Scientist: The target is an ester cyclase from Mycobacteriaceae: MISDELRRRRLATIEEHMSTEVTKEFDRTLATFNGHPRYEIMATGQVFDGNDEVMNYYRTTRTAFPDQRHDNVRYHFADDAVITEFDLLGTNLGEFYGLPPTGKAFRVPIIAVFFFDGDRIVNERIYFDSASLVTQIGRSELLSQ

The starting design is a 74-residue minibinder: MPPETLNEVVDELTEAYDEAVAEGASLEELIEILREYVEKLDALLAKDPDLYERINEVFDEFAERFEEVLEASQ

Backbone model:
């Protein structure tokens, strides 16, 4: 089991990470990683590895969903990871997969597994129902691609 | 230009959106109004994270308003 002090530091890191994603202070978001940010999007099999790819992931998603934010956040602590459950919310107000915005909102439950070395994130692994997301925003045609 | 307060941004958004609806603006025009004010609300949030809950309420309200326009257009 990790110490209470390390648990508090990891929670503080995740809170900085999640809040700066919302404010789009992405340099601060990147700083919560261990110098080499990495995302795994399990629904699509996409991996974004390193500063440039992760920054592009942030820009692309926040173009499509500029009000993207979280609700109902809960934490489960493991030895080398924090399992974070939350609802992800957003509105399709920009281009998504080359398609014009629909103006429709979504709410989907997310599991984000934050893997740690000390108090820095080494990888974020994300699980969600991508079919639900694209259906809610009125883009069910994306399910057949 | 000095930063607007949350109340000023919300009042501007509400007035611009309601006027556009009354004038028969297209869905695309309404989406552009919403996107512009998301940027302004984000700037406020970056300076004052305590506004998060109030800003989320604004986002929820306008998602509902937009859905009403969609329903009326059917």
């Amino acid at each position: 089991m990790i110490s209470d002090e390390l648990r508090r530091r990891r929670l503080a890191t995740i809170e900085e990470h999640m809040s700066t994603e919302v404010t789009k202070e992405f340099d601060r978001t990147l700083a919560t990683f261990n110098g080499h940010p990495r995302y795994e999007i399990m629904a699509t099999g996409q991996v974004f590895d390193g500063n440039d790819e992760v920054m592009n992931y942030y820009r692309t998603t926040r173009t499509a969903f500029p009000d993207q934010r979280h609700d109902n956040v809960r934490y489960h602590f493991a030895d080398d990871a924090v399992i974070t459950e939350f609802d992800l919310l957003g509105t399709n107000l920009g281009e998504f997969y080359g398609l014009p915005p629909t103006g429709k909102a979504f709410r989907v439950p997310i599991i984000a597994v934050f893997f740690f070395d000390g108090d820095r994130i080494v990888n974020e692994r994300i699980y969600f129902d991508s079919a639900s997301l694209v259906t809610q925003i009125g883009r069910s045609e994306l399910l057949s691609q | 230009m000095p930063p607007e307060t949350l109340n000023e941004v919300v009042d501007e958004l509400t007035e611009a959106y309601d006027e556009a609806v009354a004038e028969g603006a297209s869905l695309e025009e309404l989406i552009e109004i919403l996107r512009e004010y998301v940027e302004k609300l984000d700037a406020l949030l970056a300076k004052d994270p305590d506004l998060y809950e109030r800003i989320n309420e604004v986002f929820d309200e306008f998602a509902e308003r937009f859905e009403e326009v969609l329903e009326a257009s059917q």

How does it sit on the target?

Colleague: The structures and binding effects are all computed, and only experiments could confirm them. Along the binder's second helix, Ile31, Leu34 and Arg35 gather around target Leu93, and Val38 rests on target Pro66 and Asp67. Binder Asp42 forms a salt bridge with target Lys24, while Leu45 and Ala46 meet target Thr23.

From the third helix, Tyr52, Asn56, Phe59 and Asp60 surround target Arg69. Tyr52 also touches target Val22 and hydrogen-bonds to the backbone of target His70. Farther along, binder Phe66 lies against target Thr102 and Gly103.

Scientist: With that as the parent sequence, what does V9I+N56S do?

Colleague: It ranks lower. Binder position 9, in the first helix, has no steady target contact either way. Asn56 packs against target Arg69 and hydrogen-bonds to it; the shorter serine loses the packing but bonds through both side chain and backbone. These contacts don't clearly explain the loss.

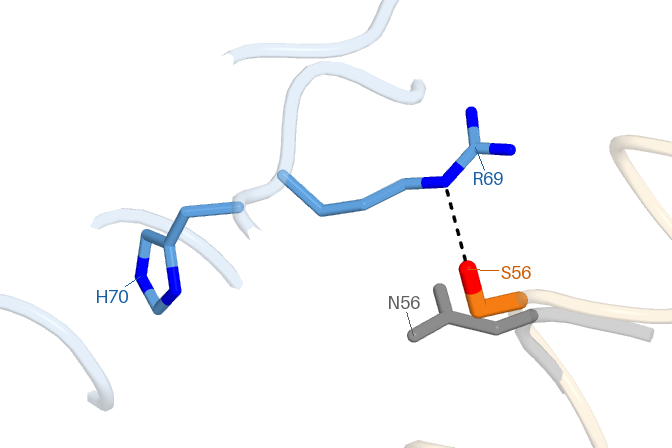
N56S beside target Arg69 and His70, with the old side chain gray, the new one orange and target residues blue. In every panel, a dashed line is a polar contact in that particular model; the text goes by what most predictions agree on, which may be fewer bonds.

Scientist: What about V38L+A46N?

Colleague: That is a large predicted loss. Binder Val38 and Ala46 originally sit against target Pro66, Asp67 and Thr23, but the mutant cannot be placed reliably. Both side chains grow, so crowding is possible, though there are no trustworthy new contacts to check.

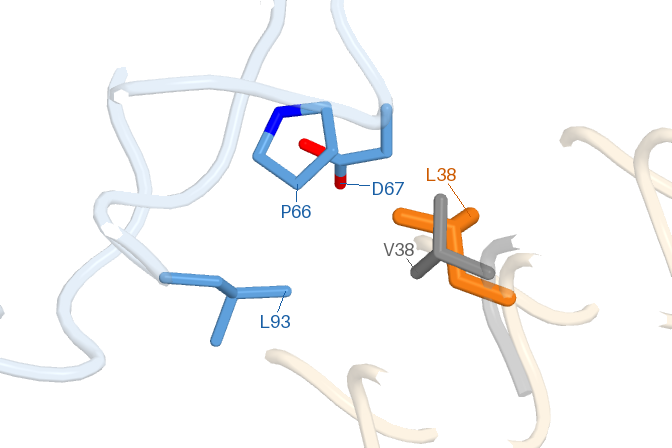
V38L with target Pro66, Asp67 and Leu93.

Scientist: And F59S+D60L, on the third helix?

Colleague: The design is inferior by the score. Binder Phe59 covers target Asp67 and Arg69, whereas serine only grazes Arg69. Leu60 reaches target Leu89 but gives up the aspartate's salt bridge to Arg69. Stripping both a ring and a countercharge from that arginine is a plausible cause.

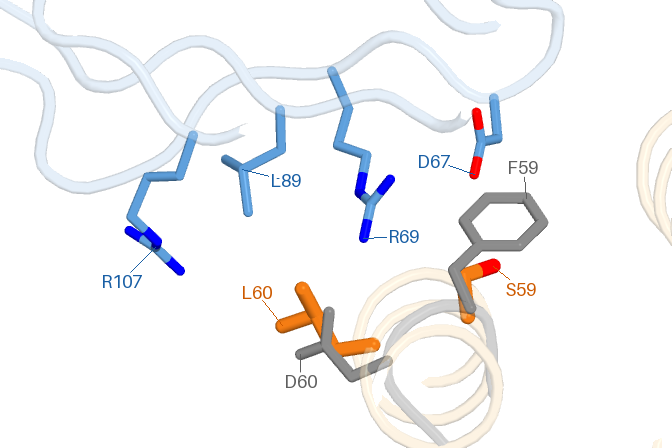
F59S+D60L among target Asp67, Arg69, Leu89 and Arg107.

Scientist: How does F66L+L70Q fare?

Colleague: It ranks higher and becomes the parent sequence. Binder Leu66 keeps the phenylalanine's contact with target Gly103 but not Thr102. At binder position 70, a leucine that hardly reaches target Lys104 becomes a glutamine that hydrogen-bonds to it. An amide may suit that polar neighbor better, although either mutation could be responsible.

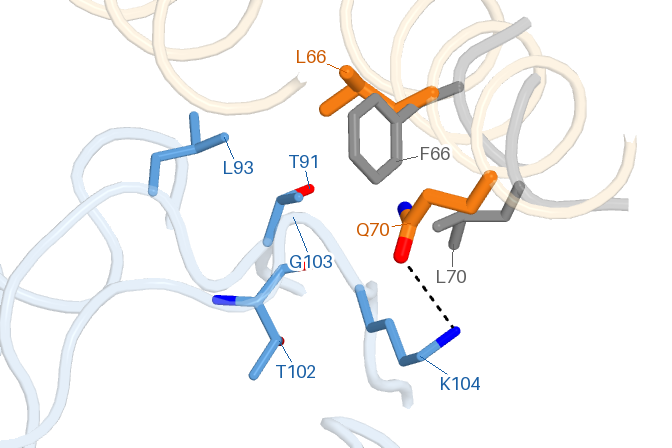
F66L+L70Q near target Thr102, Gly103 and Lys104.

Scientist: What happens with R35N+L66F?

Colleague: It ranks far lower. Binder Arg35 both lies against target Leu93 and hydrogen-bonds to its backbone; asparagine retains only the bond. The restored Phe66 still meets target Gly103, and binder Gln70 gains a bond to the backbone of target Thr102. Losing arginine's long hydrocarbon stem may matter, but its effect is entangled with the reversal at 66.

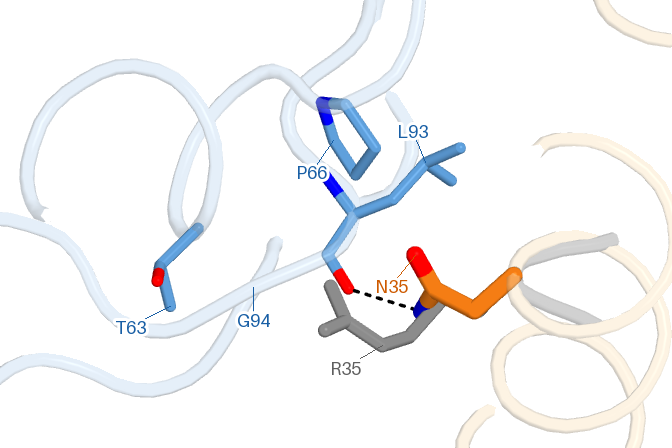
R35N with target Thr63, Pro66, Leu93 and Gly94.

Scientist: And L34Y+L66R?

Colleague: This design is far inferior by the score. Binder Tyr34 stays on target Leu93 and adds a hydrogen bond to Asp67. Where Leu66 simply touches target Gly103, arginine bonds to that backbone and to target Thr91, and leans on Thr91 and Leu93. New polar links to target His70 and Arg107 also appear. However, binder Ala46 leaves target Thr23, Tyr52 leaves target Arg69, and Gln70 loses its bond to target Lys104. The larger residues may disturb the fit elsewhere.

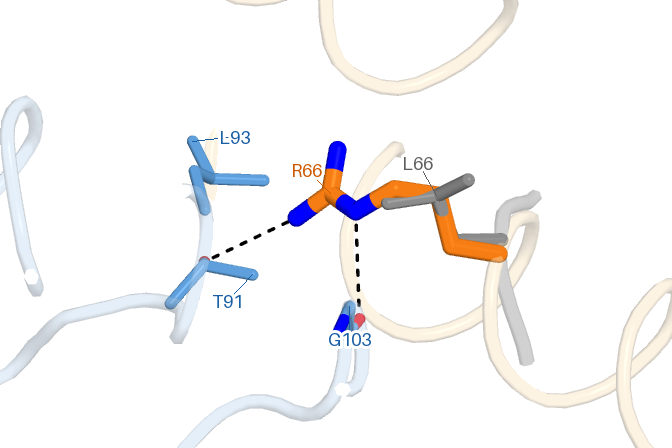
L66R beside target Thr91, Leu93 and Gly103.

Scientist: What does R35I do alone?

Colleague: It gives a predicted gain and is carried into the parent sequence. Isoleucine stays against target Leu93 without arginine's hydrogen bond. Since asparagine keeps only the bond and isoleucine only the packing, nonpolar contact seems the more useful feature here. The gain comes even though binder Ile31, Leu34 and Tyr52 lose contact with target Gly103, Leu93 and Arg69, respectively.

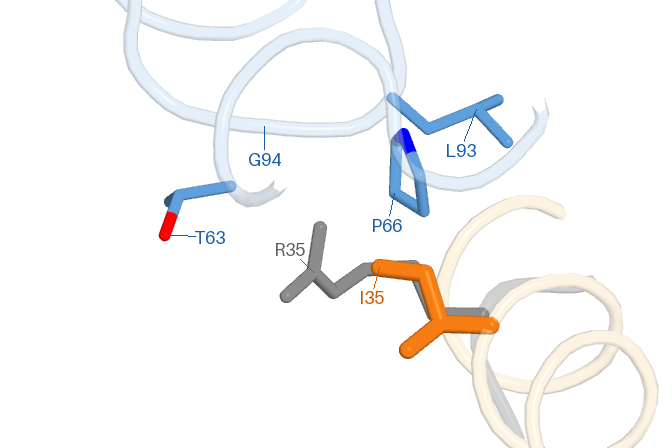
R35I with target Thr63, Pro66, Leu93 and Gly94.

Scientist: How about L45E+N56P?

Colleague: The predicted loss is large, and the binder adopts a different pose. Its position 45 trades packing on target Thr23 for a salt bridge with target Lys104, while position 56 leaves target Arg69 and just brushes Pro101. Proline lacks the backbone hydrogen a helix needs, and glutamate puts charge at a packing site, so either could displace the binder.

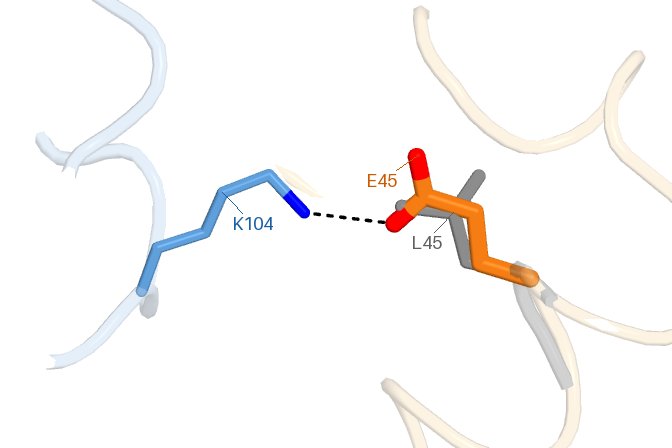
L45E and target Lys104, with the old binder laid onto the new pose.

Scientist: And N56Q+L66Q?

Colleague: It ranks much lower. The glutamines preserve the contacts with target Arg69 and Gly103. Binder Leu34 returns to target Leu93, and Gln70 adds contacts with target Thr102 and Gly103. Yet binder Ala46 comes off target Thr23, and Tyr52 loses its bond to the target's His70 backbone. That end of the interface may be loosening, though which mutation causes it is unclear.

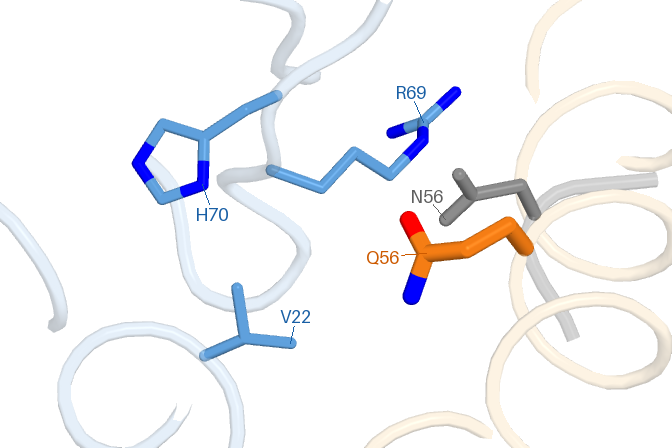
N56Q near target Val22, Arg69 and His70.

Scientist: What comes of D42K+A46I?

Colleague: By the score, it is far inferior. Binder Asp42 touches target Thr23 and pairs with Lys24; lysine instead bonds to the backbone of target Val22. Ile46 keeps alanine's contact with target Thr23 and extends to Glu25, and binder Tyr52 regains target Arg69. Positive charge beside Lys24, extra bulk at 46, or both could be costly.

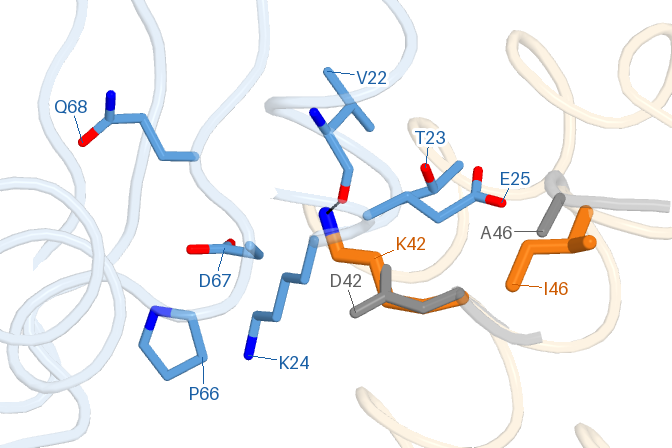
D42K+A46I with target Val22, Thr23, Lys24 and Glu25.

Scientist: What about V38I+D42L?

Colleague: The design is superior by the score and becomes the parent sequence. Binder Ile38 touches target Pro66 and Asp67, where valine in this background reaches only Pro66. Leu42 gives up the salt bridge and lies against target Val22 and Lys24, while binder Tyr52 regains target Arg69. Lysine's stem offers a nonpolar surface, so improved packing may outweigh the lost charge pair. Neither mutation can take sole credit.

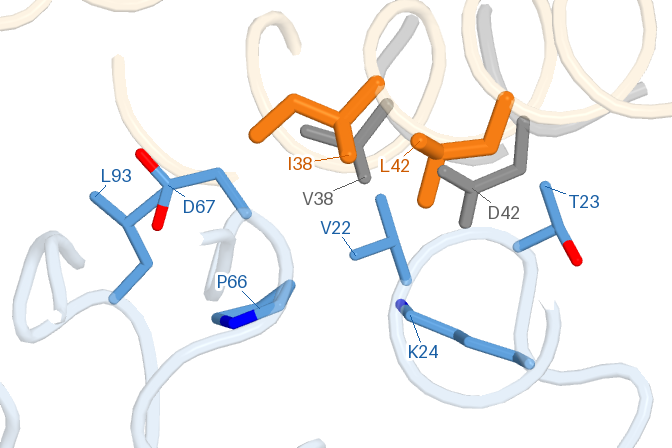
V38I+D42L among target Val22, Lys24, Pro66 and Asp67.

Scientist: How does L42P+F59V compare?

Colleague: It brings a large predicted loss. Binder Pro42 touches target Thr23 and Lys24 rather than Val22 and Lys24. Val59 still meets target Asp67 and Arg69, and binder Gln70 loses the parent's bond to the target's Gly103 backbone. Proline may strain the second helix, and valine offers less surface than an aromatic ring.

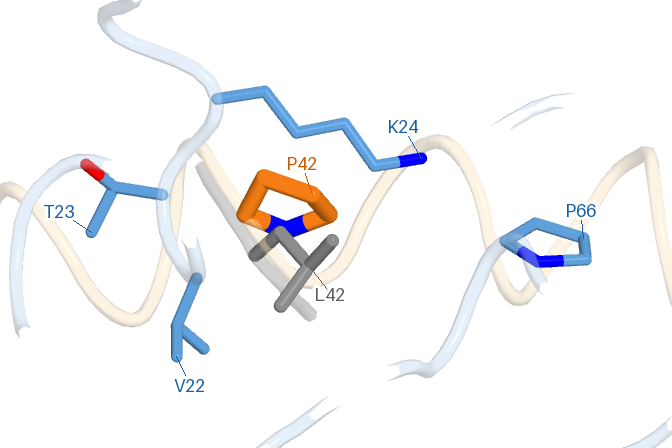
L42P beside target Val22, Thr23, Lys24 and Pro66.

Scientist: And P3E+N56S?

Colleague: It ranks about the same, so the parent sequence stays. Binder position 3 is in a loop, with no lasting target contact before or after. Asn56 now only hydrogen-bonds to target Arg69, and serine preserves that interaction while adding a backbone bond.

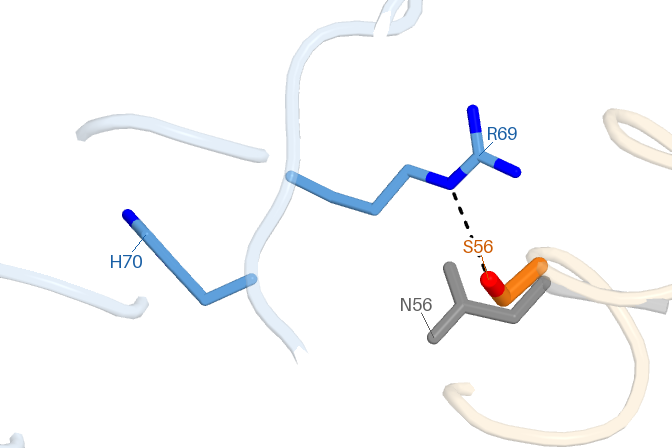
N56S with target Arg69 and His70.

Scientist: What does E39D+N56S do?

Colleague: There is no clear predicted change, and it isn't kept. Binder Glu39 has no steady partner, whereas Asp39 forms a salt bridge with target Lys24. Ser56 again bonds to target Arg69, but binder Gln70 loses its bond to target Gly103. These effects could be small or could cancel.

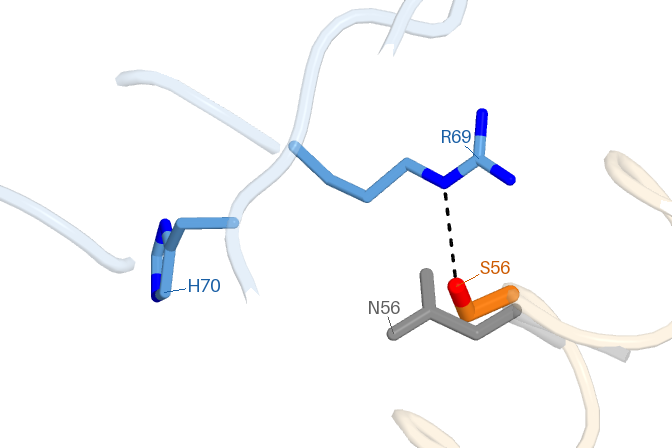
N56S near target Arg69 and His70.

Scientist: How about T5I+N56S?

Colleague: By the score it is level with the parent sequence, which remains. Neither threonine nor isoleucine at binder loop position 5 engages the target steadily, and serine again takes over asparagine's hydrogen bonding to target Arg69.

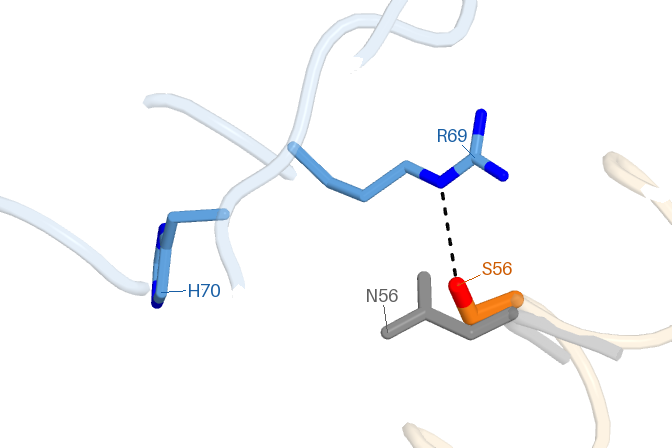
N56S alongside target Arg69 and His70.

Scientist: And R54E+N56S?

Colleague: The ranking is essentially unchanged, and so the parent sequence stands. The charge reversal is on the binder's third helix but involves no steady target contact. Ser56 bonds to target Arg69 as before, suggesting that either small polar residue serves in this background.

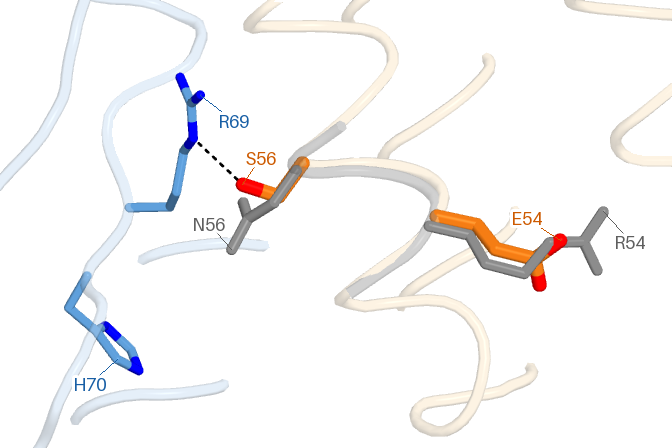
R54E+N56S with target Arg69 and His70.

Scientist: What about E39D by itself?

Colleague: It ranks about equal and isn't carried forward. Binder position 39 again goes from no steady contact to a salt bridge with target Lys24. Such a pair may bring little net benefit because both charges already interact well with water.

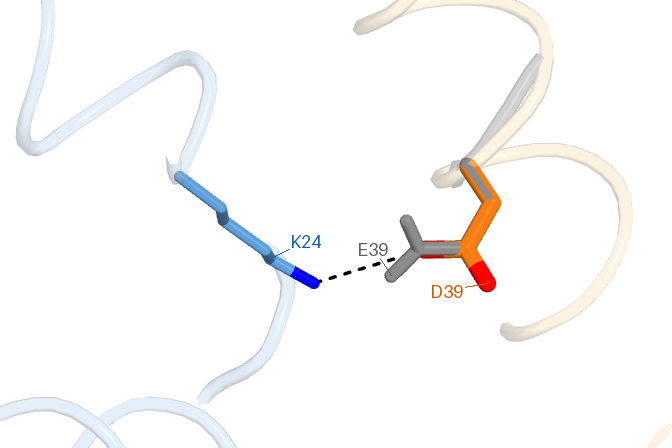
E39D beside target Lys24.

Scientist: How does I35D+A46L fare?

Colleague: It ranks far lower. In the parent sequence, Ile35 meets target Leu93 and Ala46 meets target Thr23; the mutant has no dependable pose. A charge against leucine and a bulkier residue at 46 are both plausible problems, but no new contacts can distinguish them.

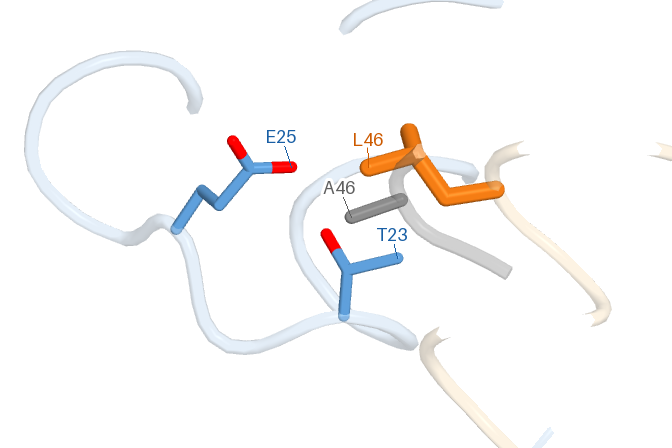
A46L with target Thr23 and Glu25.

Scientist: Which design is best overall?

Colleague: The one carrying R35I+V38I+D42L+F66L+L70Q, which ranks far higher than the start and has a confidently predicted interface: MPPETLNEVVDELTEAYDEAVAEGASLEELIEILIEYIEKLLALLAKDPDLYERINEVFDEFAERLEEVQEASQ

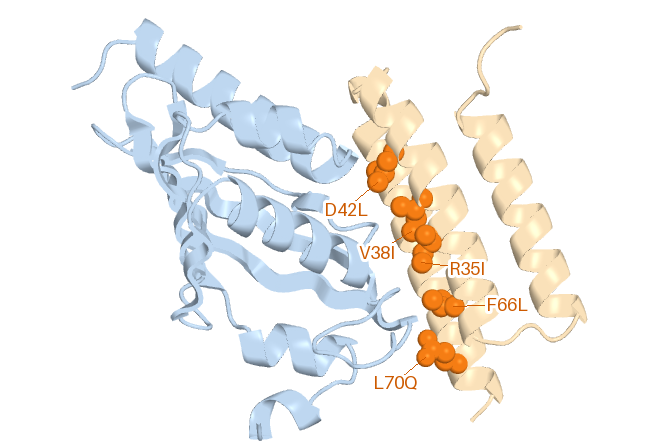
The whole final complex, with the target pale blue, the binder pale orange and side chains that differ from the start as orange spheres.

Scientist: So what does this target want from a binder?

Colleague: The predictions favor a nonpolar face on the second helix: Ile31 and Ile35 against target Leu93, Ile38 on target Pro66 and Asp67, Leu42 on target Val22 and Lys24, and Leu45 with a small Ala46 at target Thr23.

On the third helix they favor mixed chemistry. Target Arg69 is met by aromatic Tyr52 and Phe59, a small hydrogen-bonding residue at 56 and acidic Asp60, with the tyrosine also bonding to the target's His70 backbone. Binder Leu66 and Gln70 supply packing and a hydrogen bond at target Gly103.

Designs with proline in these helices, larger residues at 46, short polar residues at 35, lysine at 42, smaller residues at 59 or polar ones at 66 all rank lower, although each warning rests on paired mutations. Extra hydrogen bonds and salt bridges do not by themselves ensure stronger predicted binding, especially when contacts elsewhere are lost.